The target is a DUF2442 domain-containing protein from an unclassified Spirochaetota bacterium, possibly just one domain of it: MLKIKDIKWVNGYKIKVLFDGNNEKICDLSDFLEKGDFVELKDISLFKQFRNTGLSIEWPNELDLSSDTLFYIGN

The starting binder is a nanobody: QVQLVESGGGLVQAGDSLRLACAASGIYSRIYSMGWFRQAPGKEREYIARIRIGDGGAYYADSVKGRYTISRDNAKNTAYLQMNSLKPEDTANYYCAAKTGGYSAIRTPDADYWGQGTQVTVSS

Modelled complex:
């Protein structure tokens, strides 16, 4: 799985992800926020409390999303 | 395809420990997370714990926090559930689950793969 160097909030439900090898992508997570427990992240203050685990993005409500999924989503 | 085989269940007394194992065969590199659920007779399947295979990040249901530990050994393609201080209410069929979709929201029983279960019975 790709290593994540950094994750920054952009606006709304968009994040900027810097992958290993200086590849940077904008990931719009709006579609994921319609799925199961991910609907909880529609609360923007909770959405913004993400952290980088190195191989995933993780939120305080114990949801996470893999680096490979972020890479696939990103532009 | 992934196949999951649980082992380590059995009959124990209250206060005892057990270690469950879930061996994964097939395309292990596709597994994002593994977890455990349990189901007692007449009850809904209950989320217990899950672990991200890549970094070992682990989560627990409140009902088992402090008593259960989930771990994995990627060299053996195996996840483990260490269950300590067992109580009669822990009696259930314990199911291993795996998710390949690149996210961990398996607190509901929507995993991609399930084991056949291993029975744990805790006598008083």
């Amino acid at each position: 799985m790709l290593k994540i160097k950094d994750i920054k909030w952009v606006n709304g439900y968009k994040i900027k992800v810097l992958f290993d090898g200086n590849n940077e992508k904008i990931c719009d997570l709006s579609d994921f926020l319609e799925k199961g427990d991910f609907v909880e992240l529609k609360d923007i203050s909770l959405f913004k409390q993400f952290r980088n685990t190195g191989l995933s993005i993780e939120w305080p409500n114990e949801l996470d999303l893999s680096s490979d999924t972020l890479f696939y989503i990103g532009n | 395809q992934v196949q999951l085989v649980e082992s380590g269940g059995g009959l124990v007394q209250a206060g005892d420990s057990l270690r469950l194992a879930c061996a994964a065969s097939g395309i292990y590199s596709r597994i994002y997370s593994m977890g455990w659920f349990r189901q007692a007779p007449g009850k809904e399947r209950e989320y217990i714990a899950r672990i991200r295979i890549g970094d070992g990040g682990a989560y627990y249901a409140d009902s088992v926090k402090g008593r259960y530990t989930i771990s994995r050994d990627n060299a053996k393609n195996t996840a483990y559930l260490q269950m300590n201080s067992l109580k009669p209410e822990d009696t259930a069929n314990y199911y291993c689950a795996a998710k390949t979709g690149g996210y961990s929201a398996i607190r509901t029983p929507d995993a991609d793969y399930w084991g056949q279960g291993t029975q744990v019975t805790v006598s008083s």

Numbering runs sequentially along each chain, not by an antibody scheme. All structures and binding outcomes here come from a model, and none is measured.

The target site combines acidic residues (D37, E40, E58, E62, D64) with nonpolar ones (F32, F38, L65). The binder's Y32 in CDR1, R52 and Y59 in CDR2, and S104 in CDR3 all meet target D64. Also in CDR3, Y103 rests on the nonpolar group and R107 pairs with target D37 and E40. Each trial modifies the template, the best design so far.

Q: Is it true that I53T, G54A and I106R would leave predicted binding unaffected?

A: No, it would rise, and all three enter the template. CDR2 positions 53 and 54 contribute little contact before or after. In CDR3, I106 has no steady partner, whereas R106 forms a salt bridge with target E40 and hydrogen bonds with D37 and N61, taking over the N61 bond from binder R107. A positive charge plausibly suits this acidic patch, though its effect is not isolated.

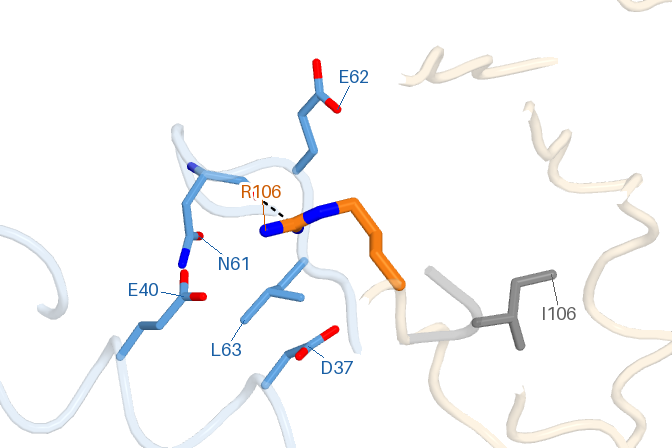
I106R near target D37, E40 and N61, with the old side chain gray, the new one orange and target residues blue. These views use one predicted model apiece and draw its polar contacts as dashes; a bond that most other predictions lack is treated as absent in the text.

Q: Is predicted binding lower or higher after S104K?

A: Lower, so the template stands. Lysine keeps the backbone-to-backbone hydrogen bond with target D64 but loses serine's other bonds to it, and binder Y59 loses its D64 bond too. Despite the opposite charge, lysine may be too long to replace a short hydroxyl.

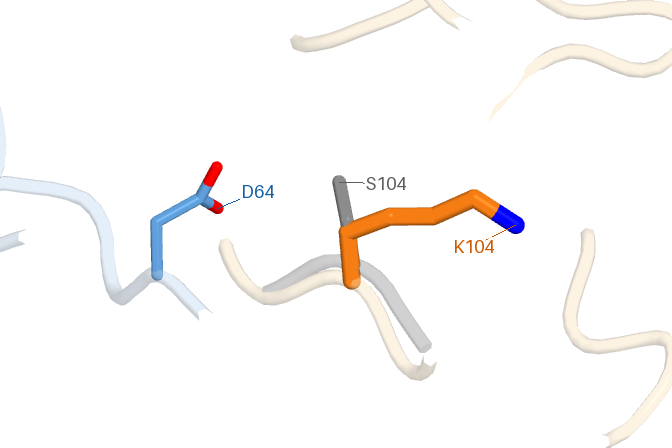
S104K beside target D64.

Q: Do Y103T and S104R leave the predicted affinity intact?

A: No, it drops sharply, and both are discarded. The model cannot place this variant reliably, so its contacts are unknown. Removing the ring that covers target F32, F38 and L65 could hurt, as could crowding D64 with arginine.

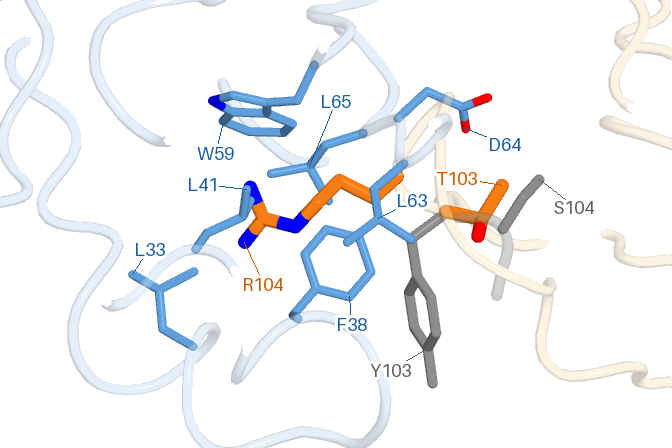
Y103T and S104R, overlaid on the template's pose, near target F38, D64 and L65.

Q: Could you advise whether D55E, S104E and T108V weaken or strengthen the predicted grip?

A: They weaken it greatly, and the template stays. In the template, D55 in CDR2 hydrogen-bonds to target T53, and T108 in CDR3 only grazes D37. The variant has no dependable pose. Repulsion between binder E104 and target D64 is a reasonable but untested suspect.

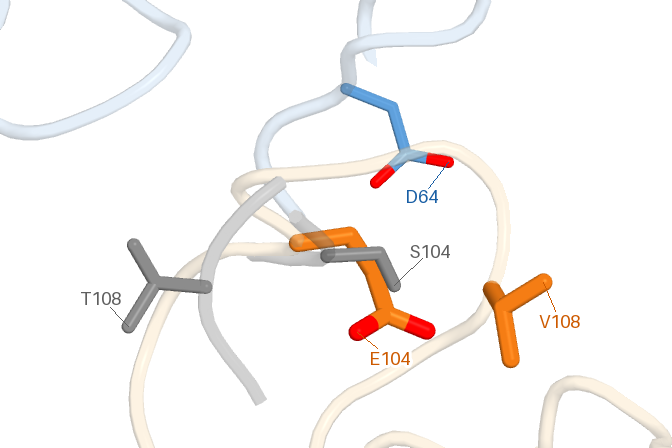
S104E and T108V, with target D64.

Q: Suppose Y32N, Y103I and R107H were introduced. What would happen to predicted binding?

A: It would weaken greatly, so none is kept. Binder I103 still reaches the same nonpolar group, but N32 trades tyrosine's packing and D64 bond for a hydrogen bond to target S66. H107 gives up the salt bridge to target D37, and binder G102 and S104 lose hydrogen bonds. The thinner polar network may explain the fall.

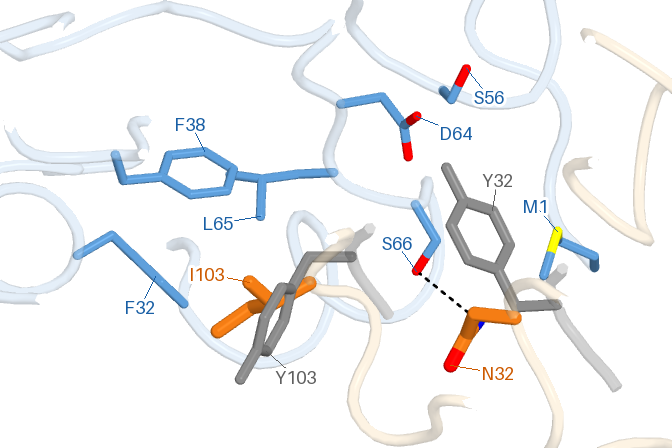
Y32N and Y103I near target F32, F38, D64 and S66.

Q: True or false: R52S with Y103W makes a weaker predicted binder.

A: True, much weaker, and the pair is dropped. No trustworthy pose emerges. Serine cannot replace R52's salt bridges with target E58 and D64, and tryptophan may be too bulky for tyrosine's place.

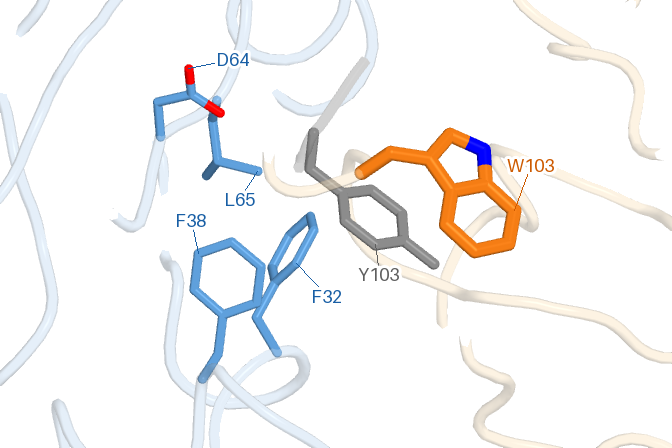
Y103W near target F32, F38 and L65.

Q: Is it true that Y32L and R107L would leave predicted binding unaffected?

A: No, it would rise, and both join the template. Neither leucine touches the target steadily, so Y32's contacts with target D64 and S66 and R107's with D37 disappear. Elsewhere, binder R50 gains salt bridges with target E58 and E62, and framework Y47 bonds to E62, while Y59 lets go of E58. The benefit may lie in this rearrangement.

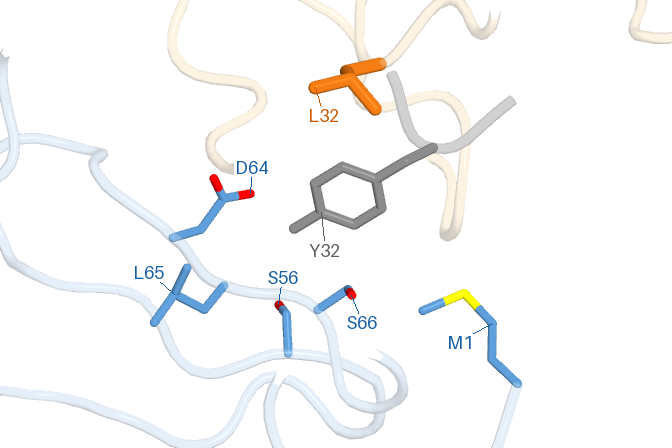
Y32L near target D64 and S66.

Q: Is predicted binding lower or higher after the reversion L32Y alone?

A: Lower, so leucine stays. Tyrosine recovers its contacts with target D64 and S66, but binder R50's salt bridges and Y47's hydrogen bond vanish. In this template, the two arrangements appear to compete.

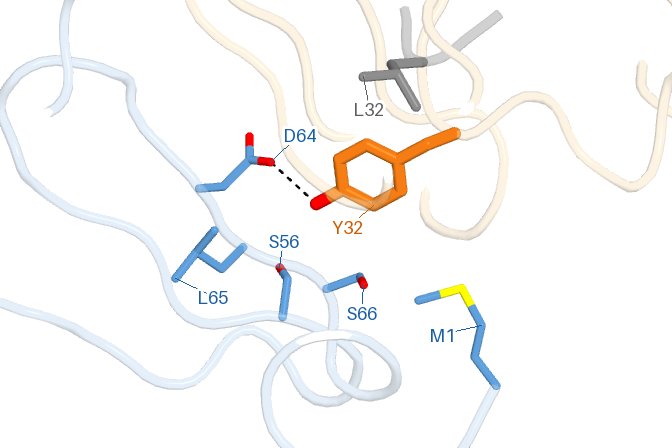
L32Y near target D64 and S66.

Q: Does the other reversion, L107R, leave the predicted affinity intact?

A: No, it drops steeply, and L107 remains. Leucine has no steady target contact to lose, and the variant cannot be reliably positioned, so contacts offer no explanation. Arginine is accommodated in earlier designs with Y32, suggesting that its effect depends on context.

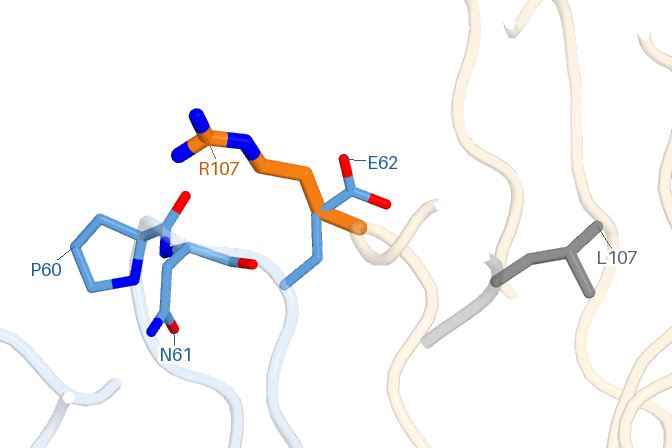
L107R, overlaid on the template's pose, near target P60, N61 and E62.

Q: Do L32Y, A54G and G101N weaken or strengthen the predicted grip?

A: They weaken it, leaving the template unchanged. Binder Y32 again engages target D64, and R50 again loses its salt bridges to E58 and E62, though it gains one to D64. Glycine gives up A54's packing against target M1, while CDR3 position 101 has no steady partner either way. The earlier trade-off at position 32 may be recurring.

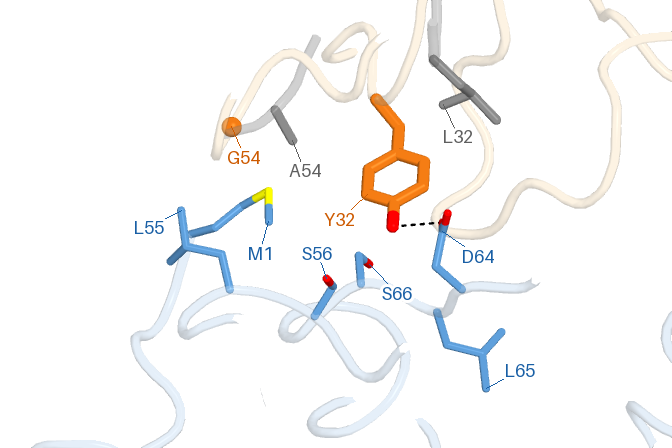
L32Y and A54G near target M1, L55 and D64.

Q: Suppose S104R were introduced alone. What would happen to predicted binding?

A: It would weaken severely, so serine stays. S104 nestles against target F38 and hydrogen-bonds to D64, while the arginine variant finds no convincing pose. As with lysine, a snug fit seems to matter more than complementary charge.

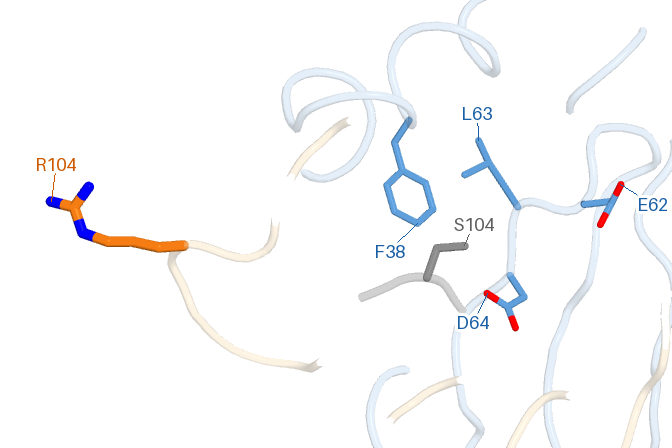
S104R, overlaid on the template's pose, near target F38, L63 and D64.

Q: True or false: A105S makes a weaker predicted binder.

A: False, it makes a stronger one and enters the template. This CDR3 residue keeps its backbone hydrogen bond to target D64 and adds another through the new hydroxyl. Serine probably helps by supplying a donor with little extra bulk.

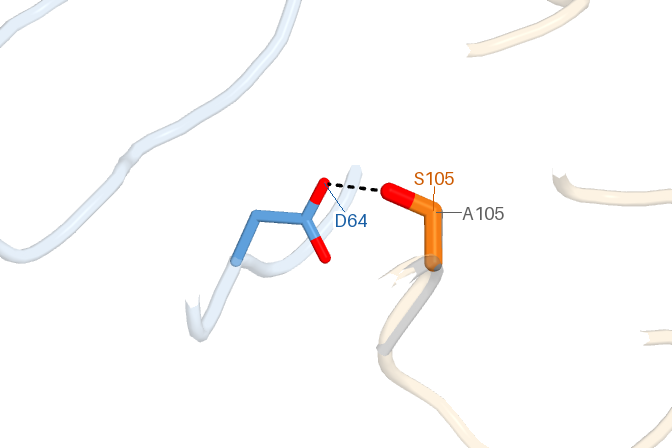
A105S beside target D64.

Q: Is it true that R50Y, D55L and S104Q would leave predicted binding unaffected?

A: No, it would drop, and none is retained. Binder L55 packs more widely, reaching target M1, S56 and S66. However, Y50 has only a hydrogen bond to target E62 where arginine also has a salt bridge, and Q104 abandons D64 for D37. The added packing apparently cannot offset these losses.

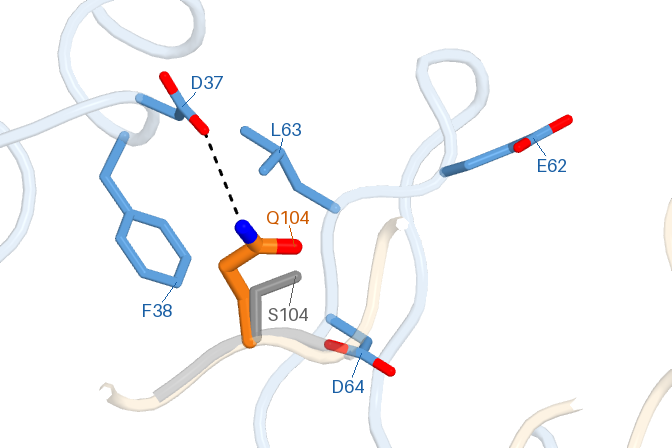
S104Q near target D37, F38 and D64.

Q: Is predicted binding lower or higher after S105R and R106A?

A: Far lower, so the template holds. The variant lacks a reliable pose. Arginine replaces the small hydroxyl bonded to target D64, while alanine cannot make R106's salt bridges with D37 and E40. Either could be responsible.

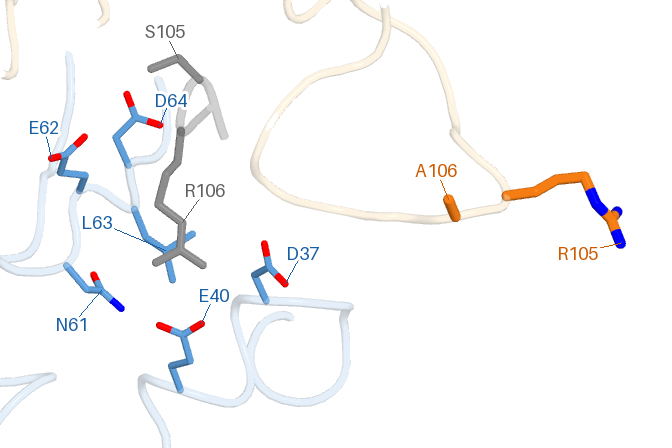
S105R and R106A, overlaid on the template's pose, near target D37, E40 and D64.

Q: Do L32Y and A111Y leave the predicted affinity intact?

A: No, it actually increases, and both are carried forward. The pose shifts, with binder Y32 packing against target M1, D64 and S66 and hydrogen-bonding to D64. Framework K65 gains a salt bridge to target E62 as R50 loses its own. CDR3 position 111 has no steady target contact before or after. Since L32Y alone is unfavorable earlier, Y111 or the recently added S105 may change how tyrosine fits.

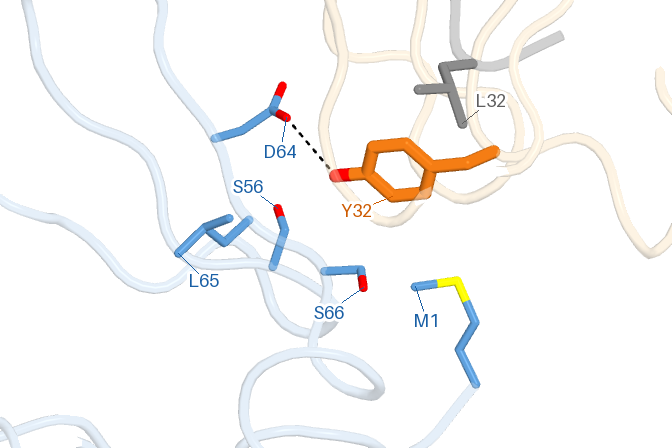
L32Y near target M1, D64 and S66.

Q: Could you advise whether Y32F and S104T weaken or strengthen the predicted grip?

A: They weaken it, and neither is kept. The binder's F32 still packs but has no hydroxyl for target D64. T104 holds D64 only backbone to backbone, and binder K65 loses its salt bridge. The lost polar contacts probably matter, though the substitutions cannot be separated.

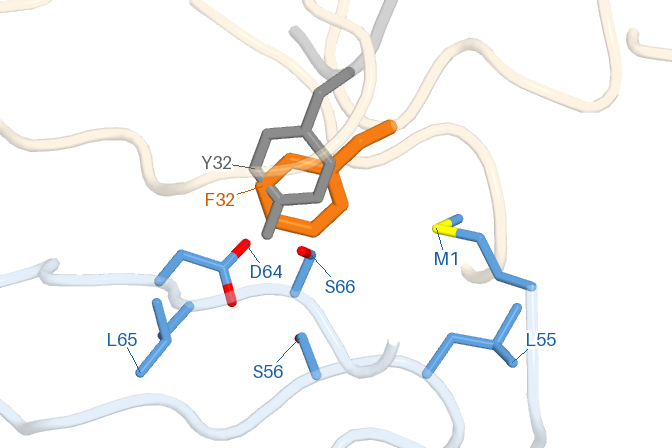
Y32F near target M1, D64 and S66.

The best design carries I53T, G54A, A105S, I106R, R107L and A111Y, and its predicted binding is far better than the start's: QVQLVESGGGLVQAGDSLRLACAASGIYSRIYSMGWFRQAPGKEREYIARIRTADGGAYYADSVKGRYTISRDNAKNTAYLQMNSLKPEDTANYYCAAKTGGYSSRLTPDYDYWGQGTQVTVSS

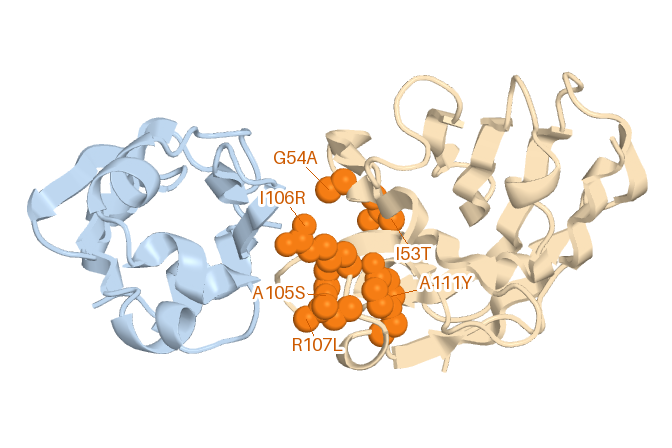
The final complex, with the target pale blue, the binder pale orange and side chains that differ from the start as orange spheres.

The predictions favor a binder organized around target D64, with small hydroxyl side chains in CDR3. Every variant replacing S104 fares worse, and serine improves on alanine at 105, although that extra bond is not evident in the final model. They also favor arginines facing acids: binder R52 at target E58 and D64, and R106 at D37. Binder R50, Y59 and K65 hold target E62, G102's backbone bonds to S66, and Y103 covers F38 and L65, though its replacements are never tested alone. Position 32 takes tyrosine or leucine depending on context.

The predictions argue against long or charged side chains at 104, against restoring R107 alongside L32, and against assuming that an acidic site welcomes positive charge everywhere.